Scientist: The binder covers a strand surface rich in aromatic side chains, along with the neighbouring loops, on a ubiquitin Mut7-C domain-containing protein from candidate division MSBL1.

The target sequence is: MTVELKLFGDLKIKSPISEKRNGYPAISKSDLSKARTGKDLIKIHGINRAEIGHFFLNGKFAKLEDELRDGDSLTVFPRNMLMPCFY

The starting design, a 76-residue helical minibinder, is: QSLKDYLKIALKLWKKTRSKFKVAKFLKYARRKIKKAGKHMPHESKMKQKFLKILIGVINTDPKTFENYLKMILGQ

Here is the predicted structure of the unmutated complex.
Amino acid sequence: MTVELKLFGDLKIKSPISEKRNGYPAISKSDLSKARTGKDLIKIHGINRAEIGHFFLNGKFAKLEDELRDGDSLTVFPRNMLMPCFY
Amino acid sequence: QSLKDYLKIALKLWKKTRSKFKVAKFLKYARRKIKKAGKHMPHESKMKQKFLKILIGVINTDPKTFENYLKMILGQ
């Protein structure tokens, strides 16, 4: 059972996949046998909760405590990356 | 044209066409226009350009996240 993990911005350094294009995420697969939630998954990758700005599960806003299922896709933005810039 | 206006257009274009290519092309255009308008390199222009660059990556790799995020920040 696997999940897809997309890491944007400075979080990309925590991915086993190298993605050098600015704005594009590093996309990797992770085994669910060691992680039941998004919280578990980010911990395994060495990502501190304080580094996270927004977290999406299958394209929807989600909580790190939400349970993961086989085939889920998680998208994580670093703090301040998706702040609205309406001026 | 404000950043908010460009984002409204991008979301409408996505909803109408469901084309990553057309939306990414439009976002690149919007980024160039904001860059030209901020030619003296104000902080706000650079922030808007970075934000649009991120959204290009998002639409190309995660269009569901693109749509849901834009709906939220635009109040739709």

Colleague: Every structure and every effect on binding here is computed, not measured. Each variant is compared with its parent, the best design up to that point.

Scientist: Is the variant with lysine 53 to valine, in binder helix 3, predicted to bind less well than the parent?

Colleague: No, it is predicted to bind better, and it becomes the parent. Both side chains rest against the target's loop residue Asn22, so the contacts don't explain the gain. Perhaps an uncharged residue suits this spot better.

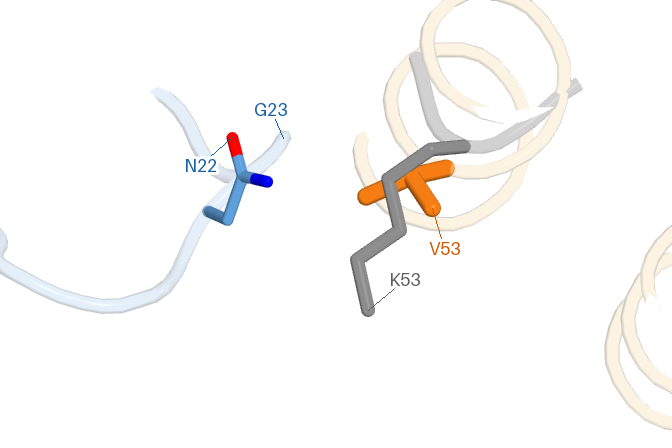
Lysine 53 to valine near target Asn22 and Gly23, with the old side chain gray, the new one orange and target residues blue. These views use one predicted model apiece and draw its polar contacts as dashes; the text goes by what most predictions agree on, which may be fewer bonds.

Scientist: How does isoleucine 54 to threonine, next door, look for binding?

Colleague: Unremarkable: predicted binding is about the same, so the parent stays. Threonine keeps isoleucine's contact with target Met81 and adds Phe8, while binder Phe51 loses target Leu82. The gain and loss may offset each other.

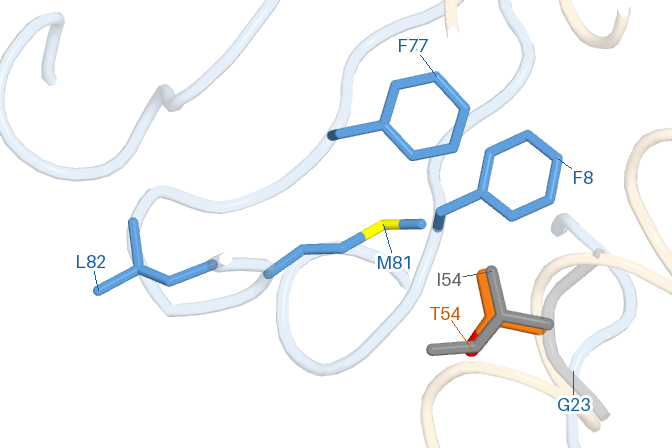
Isoleucine 54 to threonine, with target Phe8, Met81 and Leu82.

Scientist: Can a helix 3 variant with valine 53 to proline, isoleucine 54 to leucine and valine 58 to phenylalanine out-bind the parent?

Colleague: No, it falls far short in the predictions and is dropped. Pro53 only grazes target Asn22, although Leu54 and Phe58 both meet target Phe8 and Phe77. Proline may disturb the helix, and the large ring may fit poorly, but this variant can't separate those effects.

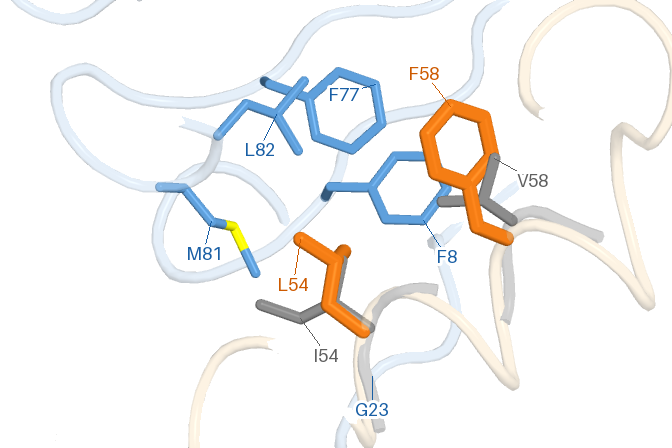
Isoleucine 54 to leucine and valine 58 to phenylalanine, with target Phe8, Phe77 and Met81.

Scientist: Is tyrosine 69 to glutamate, in helix 4, likely to make the binder stickier?

Colleague: No, it is predicted to be far less sticky, so tyrosine stays. Tyr69 lies against target Phe56 and Leu82 and hydrogen-bonds to the Leu82 backbone. The glutamate variant can't be placed reliably, but burying a charge in this nonpolar patch is plausibly costly.

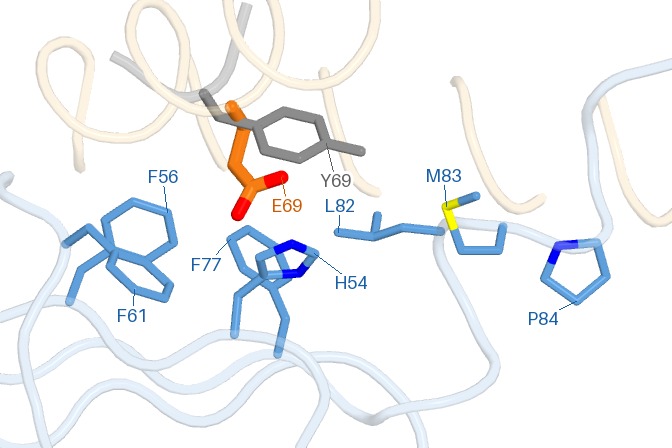
Tyrosine 69 to glutamate, with target Phe56, Phe77 and Leu82.

Scientist: With lysine 64 to leucine, early in helix 4, would the complex be more or less stable?

Colleague: About equally stable, as modelled, and the parent is unchanged. Either side chain leans on target Gly59, which has no side chain to offer a more hydrophobic partner.

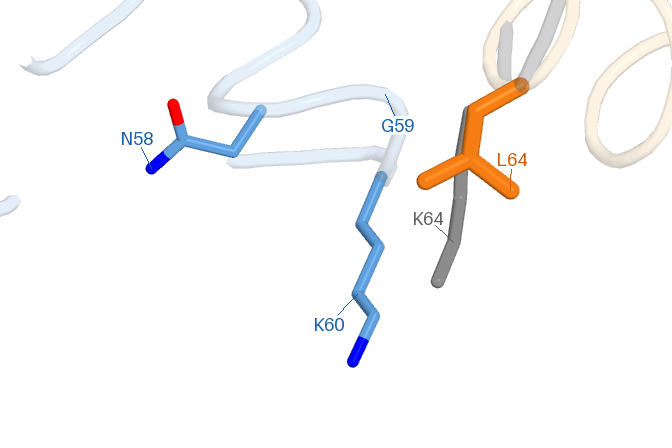
Lysine 64 to leucine, with target Asn58, Gly59 and Lys60.

Scientist: Does isoleucine 73 to valine, late in that helix, weaken predicted binding?

Colleague: No, the variant should bind about as well, though it isn't kept. Isoleucine only brushes target Phe86, and the shorter valine has no lasting contact, so there seems little to lose.

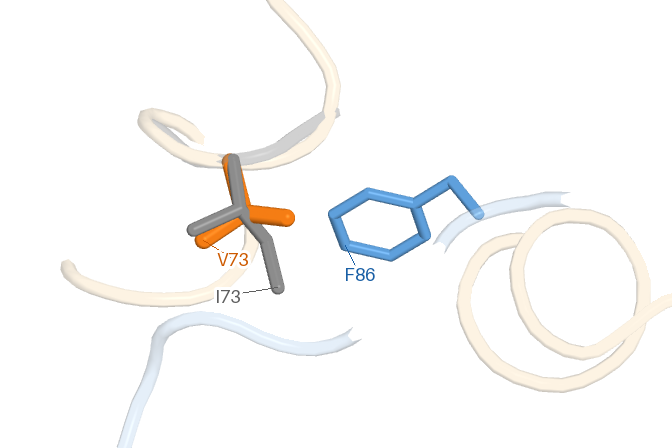
Isoleucine 73 to valine, with target Phe86.

Scientist: And how does isoleucine 73 to leucine look?

Colleague: Promising: predicted binding improves, and this is the new parent. Leu73 settles against target Phe86 and makes a backbone hydrogen bond to Tyr87. Leucine branches farther from the backbone, which may help it reach this loop. Other contacts rearrange too: binder Ile54 gains target Phe8, and binder Tyr69 trades target Leu82 for His54.

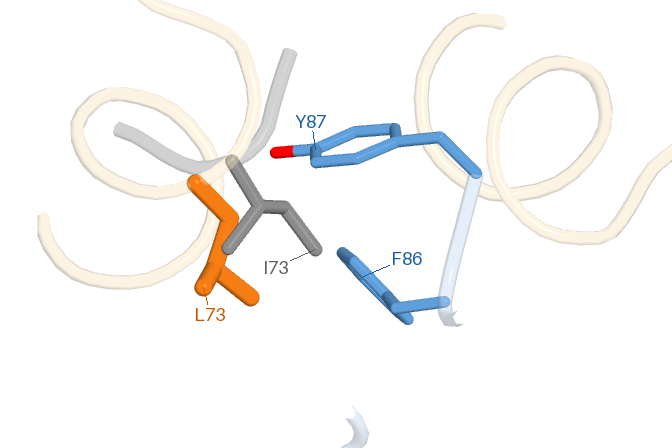
Isoleucine 73 to leucine, with target Phe86 and Tyr87.

Scientist: Can the neighbouring mutation, methionine 72 to phenylalanine, beat that parent?

Colleague: No, the prediction is a tie, so methionine stays. Both residues cover target His54 and Phe61, and the ring finds no new partner.

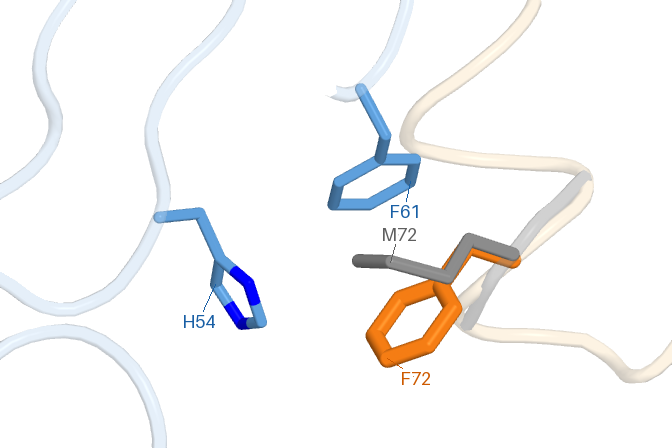
Methionine 72 to phenylalanine, with target His54 and Phe61.

Scientist: Is the binder likely to be stickier with leucine 7 to tyrosine, in helix 1, plus isoleucine 54 to leucine and methionine 72 to leucine?

Colleague: No, it is expected to be less sticky, and none is kept. Binder residue 7 moves from target Phe86 to Pro84 and Cys85, Leu54 adds target Phe77, and Leu72 holds target His54 but loses Phe61. That loss may matter, though no single mutation can be blamed.

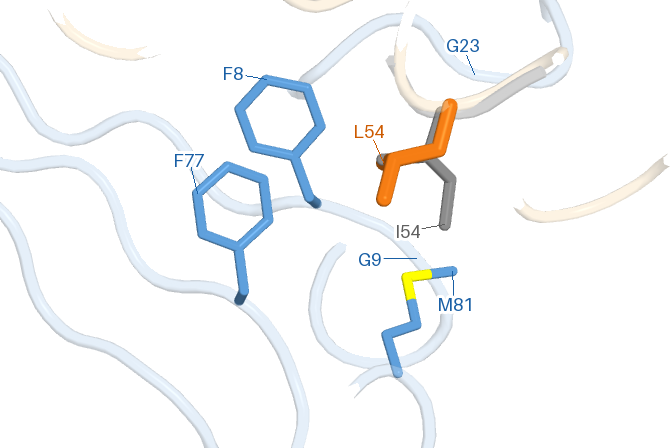
Isoleucine 54 to leucine, with target Phe8, Phe77 and Met81.

Scientist: If phenylalanine 51 to proline, glycine 57 to glutamate and valine 58 to proline went into helix 3, would the complex be more or less stable?

Colleague: Far less stable, by prediction, so the parent stands. Glu57 gains a salt bridge to target Lys12, but residue 51 lets go of target Met81, the binder shifts, and its hydrogen bonds to target Tyr24 and Lys6 disappear. Proline lacks the backbone hydrogen that a helix uses, so two of them may well distort this one.

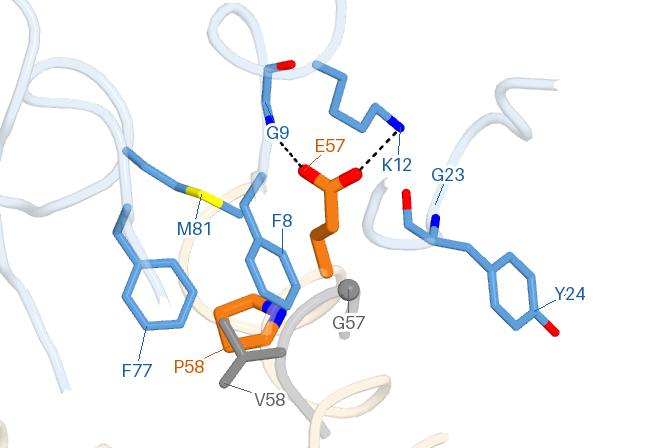
Glycine 57 to glutamate and valine 58 to proline, with the old binder laid onto the new pose near target Phe8, Lys12 and Phe77.

Scientist: Does the variant with methionine 47 to glutamate, earlier in helix 3, bind less well than the parent?

Colleague: Yes, predicted binding is weaker, and it is set aside. Methionine rests on target Met83, whereas glutamate finds no stable partner. A charged group is probably a poor match for that oily side chain.

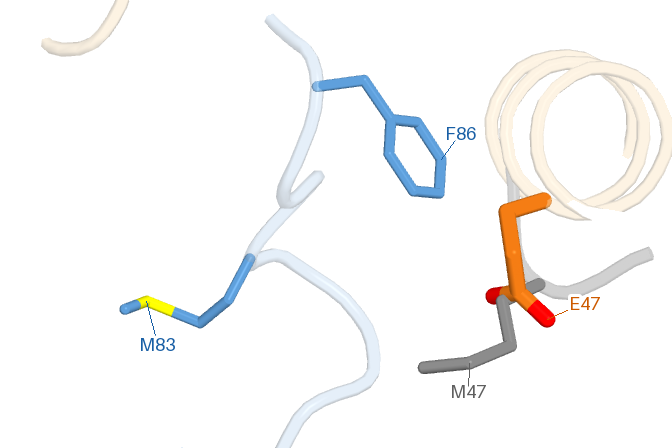
Methionine 47 to glutamate, with target Met83 and Phe86.

Scientist: How do valine 53 to glutamine, valine 58 to leucine and methionine 72 to tyrosine look together?

Colleague: Promising: computed binding improves, and all three enter the parent. Gln53 still touches target Asn22 and adds a hydrogen bond to its backbone, which valine's side chain cannot do. Leu58 keeps target Phe8 and Phe77, perhaps fitting more snugly, and Tyr72 keeps target His54 and Phe61. The credit belongs to the set.

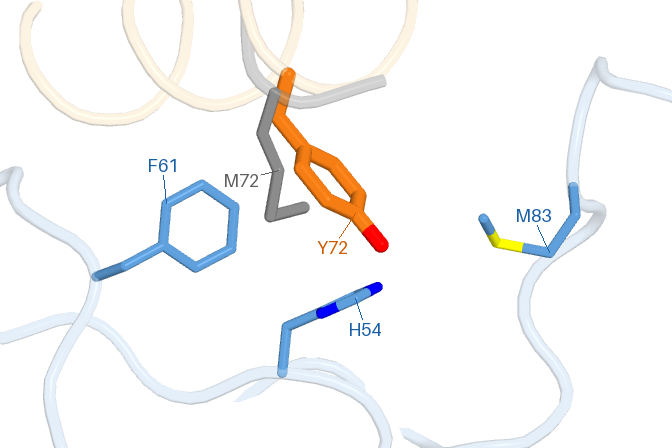
Methionine 72 to tyrosine, with target His54, Phe61 and Met83.

Scientist: Can a variant with just leucine 58 to phenylalanine out-bind this parent?

Colleague: No, it is predicted to fall far short, so leucine stays. Phe58 retains target Phe77 but loses Phe8. Binder Ile54 also loses target Phe8, and binder Tyr69 loses target Phe77. Since valine and leucine both fit here, the rigid ring is probably too bulky and disturbs the surrounding packing.

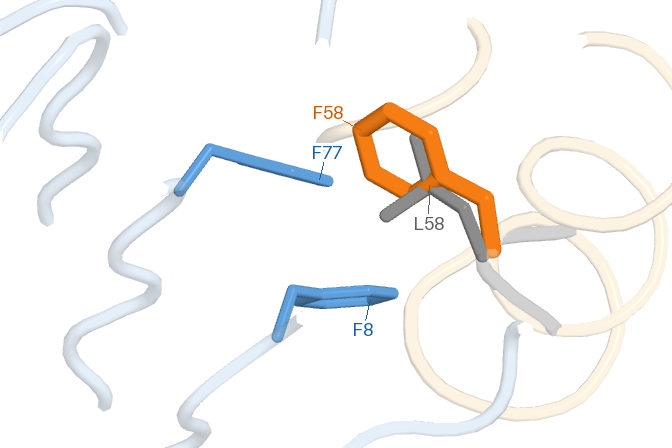
Leucine 58 to phenylalanine, with target Phe8 and Phe77.

Scientist: Are lysine 50 to glutamate, in helix 3, glutamine 53 to asparagine and tyrosine 72 to leucine likely to make the binder stickier?

Colleague: No, less sticky in the predictions, and they are dropped. Glu50 gains a hydrogen bond to target Asn22, but the shorter Asn53 loses the bond to that residue's backbone. Leu72 gives up target Phe61 and merely skims His54. Either shortened side chain could contribute.

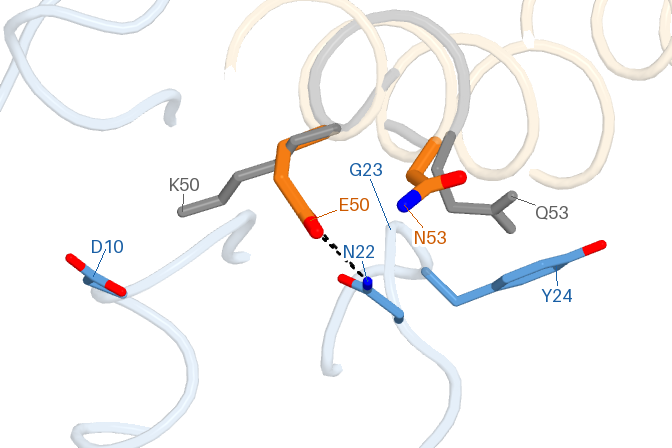
Glutamine 53 to asparagine and lysine 50 to glutamate, with target Asp10 and Asn22.

Scientist: Would the complex be more or less stable with leucine 3 to methionine, threonine 61 to tyrosine and tyrosine 72 to histidine?

Colleague: Less stable, as computed, so none carries forward. Met3, in helix 1, reaches target Phe86. Tyr61, ending helix 3, keeps threonine's contacts with target Lys6, Tyr24, Pro25 and Ile27, yet binder Asn60 loses target Tyr24, possibly through crowding. His72 touches target Phe61 but no longer His54, another possible cost.

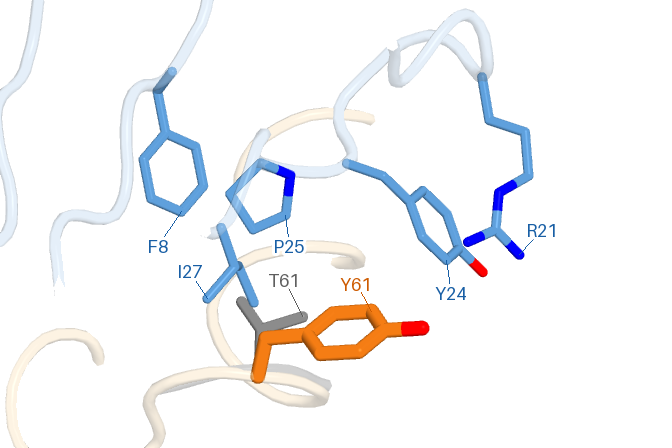
Threonine 61 to tyrosine, with target Tyr24, Pro25 and Ile27.

Scientist: Does a helix 4 variant with asparagine 68 to glutamine, tyrosine 72 to glycine and leucine 73 to isoleucine bind less well?

Colleague: Yes, it is modelled as weaker, and the parent remains. Gln68 loses asparagine's hydrogen bond to the target's Gly59 backbone, Gly72 leaves target His54 and Phe61 largely uncovered, and residue 73 moves from target Pro84 to Phe86. A new salt bridge from binder Lys50 to target Asp10 apparently can't compensate.

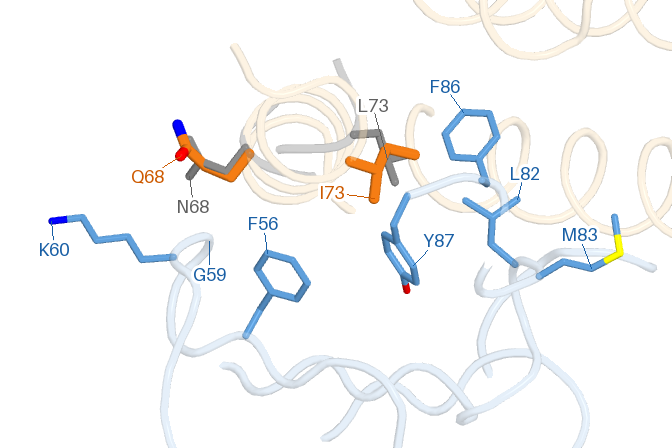
Asparagine 68 to glutamine and leucine 73 to isoleucine, with target Phe56, Gly59 and Phe86.

Scientist: How does binding look with lysine 4 to methionine, lysine 50 to arginine and tyrosine 69 to valine?

Colleague: Essentially unchanged in the predictions, so they aren't adopted. Met4, in helix 1, touches target Tyr87 as lysine does, and Arg50 makes no lasting contact. Val69 keeps target Phe56 and Phe77 while swapping Met81 for Leu82. Set beside the glutamate result, this suggests that nonpolar character matters more than a ring at 69, though the accompanying changes could mask a cost.

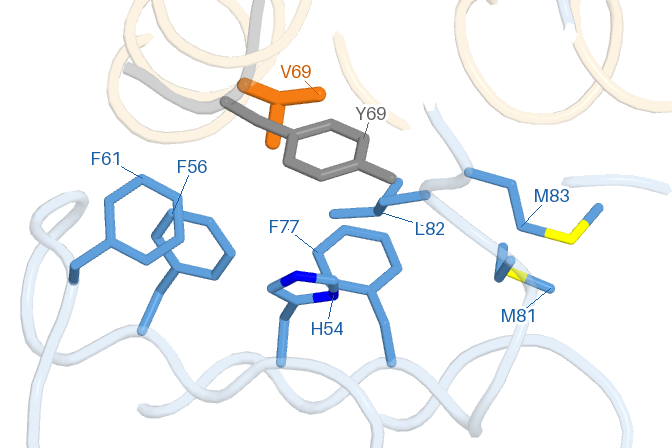
Tyrosine 69 to valine, with target Phe56, Phe77, Met81 and Leu82.

Scientist: Can the variant with lysine 50 to asparagine out-bind the parent?

Colleague: No, they tie in predicted binding, and lysine stays. Lysine hardly reaches target Asp10 and asparagine only grazes target Asn22, so this position seems peripheral.

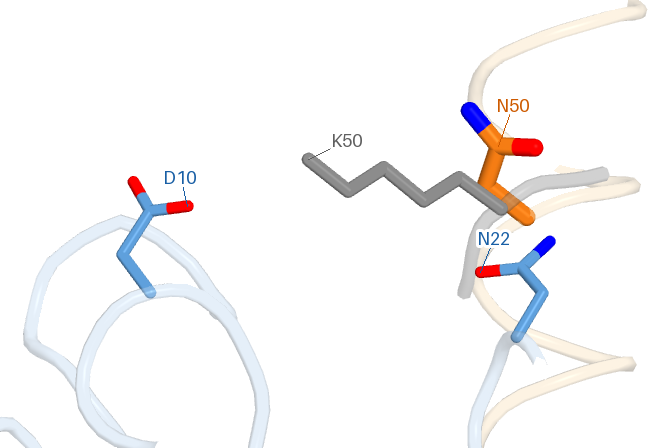
Lysine 50 to asparagine, with target Asp10 and Asn22.

Scientist: Which design comes out best overall?

Colleague: The one carrying lysine 53 to glutamine, valine 58 to leucine, methionine 72 to tyrosine and isoleucine 73 to leucine. It is predicted to bind far better than the start, and its interface is modelled with confidence.

Its sequence is: QSLKDYLKIALKLWKKTRSKFKVAKFLKYARRKIKKAGKHMPHESKMKQKFLQILIGLINTDPKTFENYLKYLLGQ

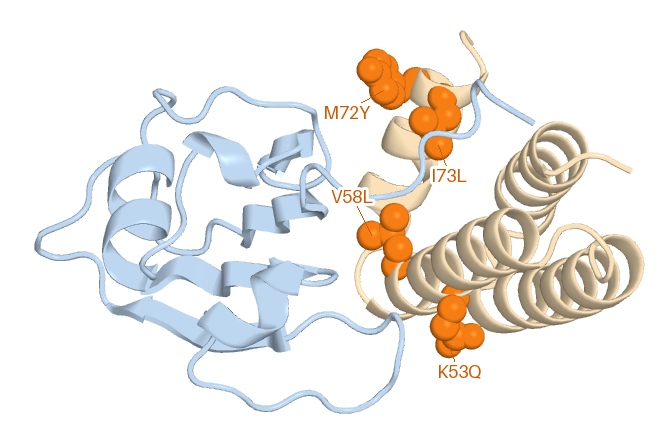
The whole final complex, with the target pale blue, the binder pale orange and side chains that differ from the start as orange spheres.

Scientist: So what does this target want from a binder?

Colleague: The predictions favor a nonpolar centre built from helices 3 and 4. Binder Ile54 and a moderate aliphatic residue at 58, such as leucine, cover target Phe8, Phe77 and Met81, while a largely nonpolar residue at 69 meets target Phe56. Position 72 does best spanning target His54 and Phe61, as tyrosine, phenylalanine and methionine do. Leucine at 73 and methionine at 47 suit the target's terminal loop.

Around that centre, the favored design has hydrogen bonds from binder Gln53, Asn60, Thr61 and Asn68 to target Asn22, Tyr24, Lys6 and Gly59 respectively, plus a salt bridge from binder Asp62 to target Lys6, though no variant isolates their worth. Binder positions 50 and 64 look tolerant. The predictions argue against phenylalanine at 58, glutamate at 47 or 69 and, from combined mutations only, prolines in helix 3 or shorter side chains at 72.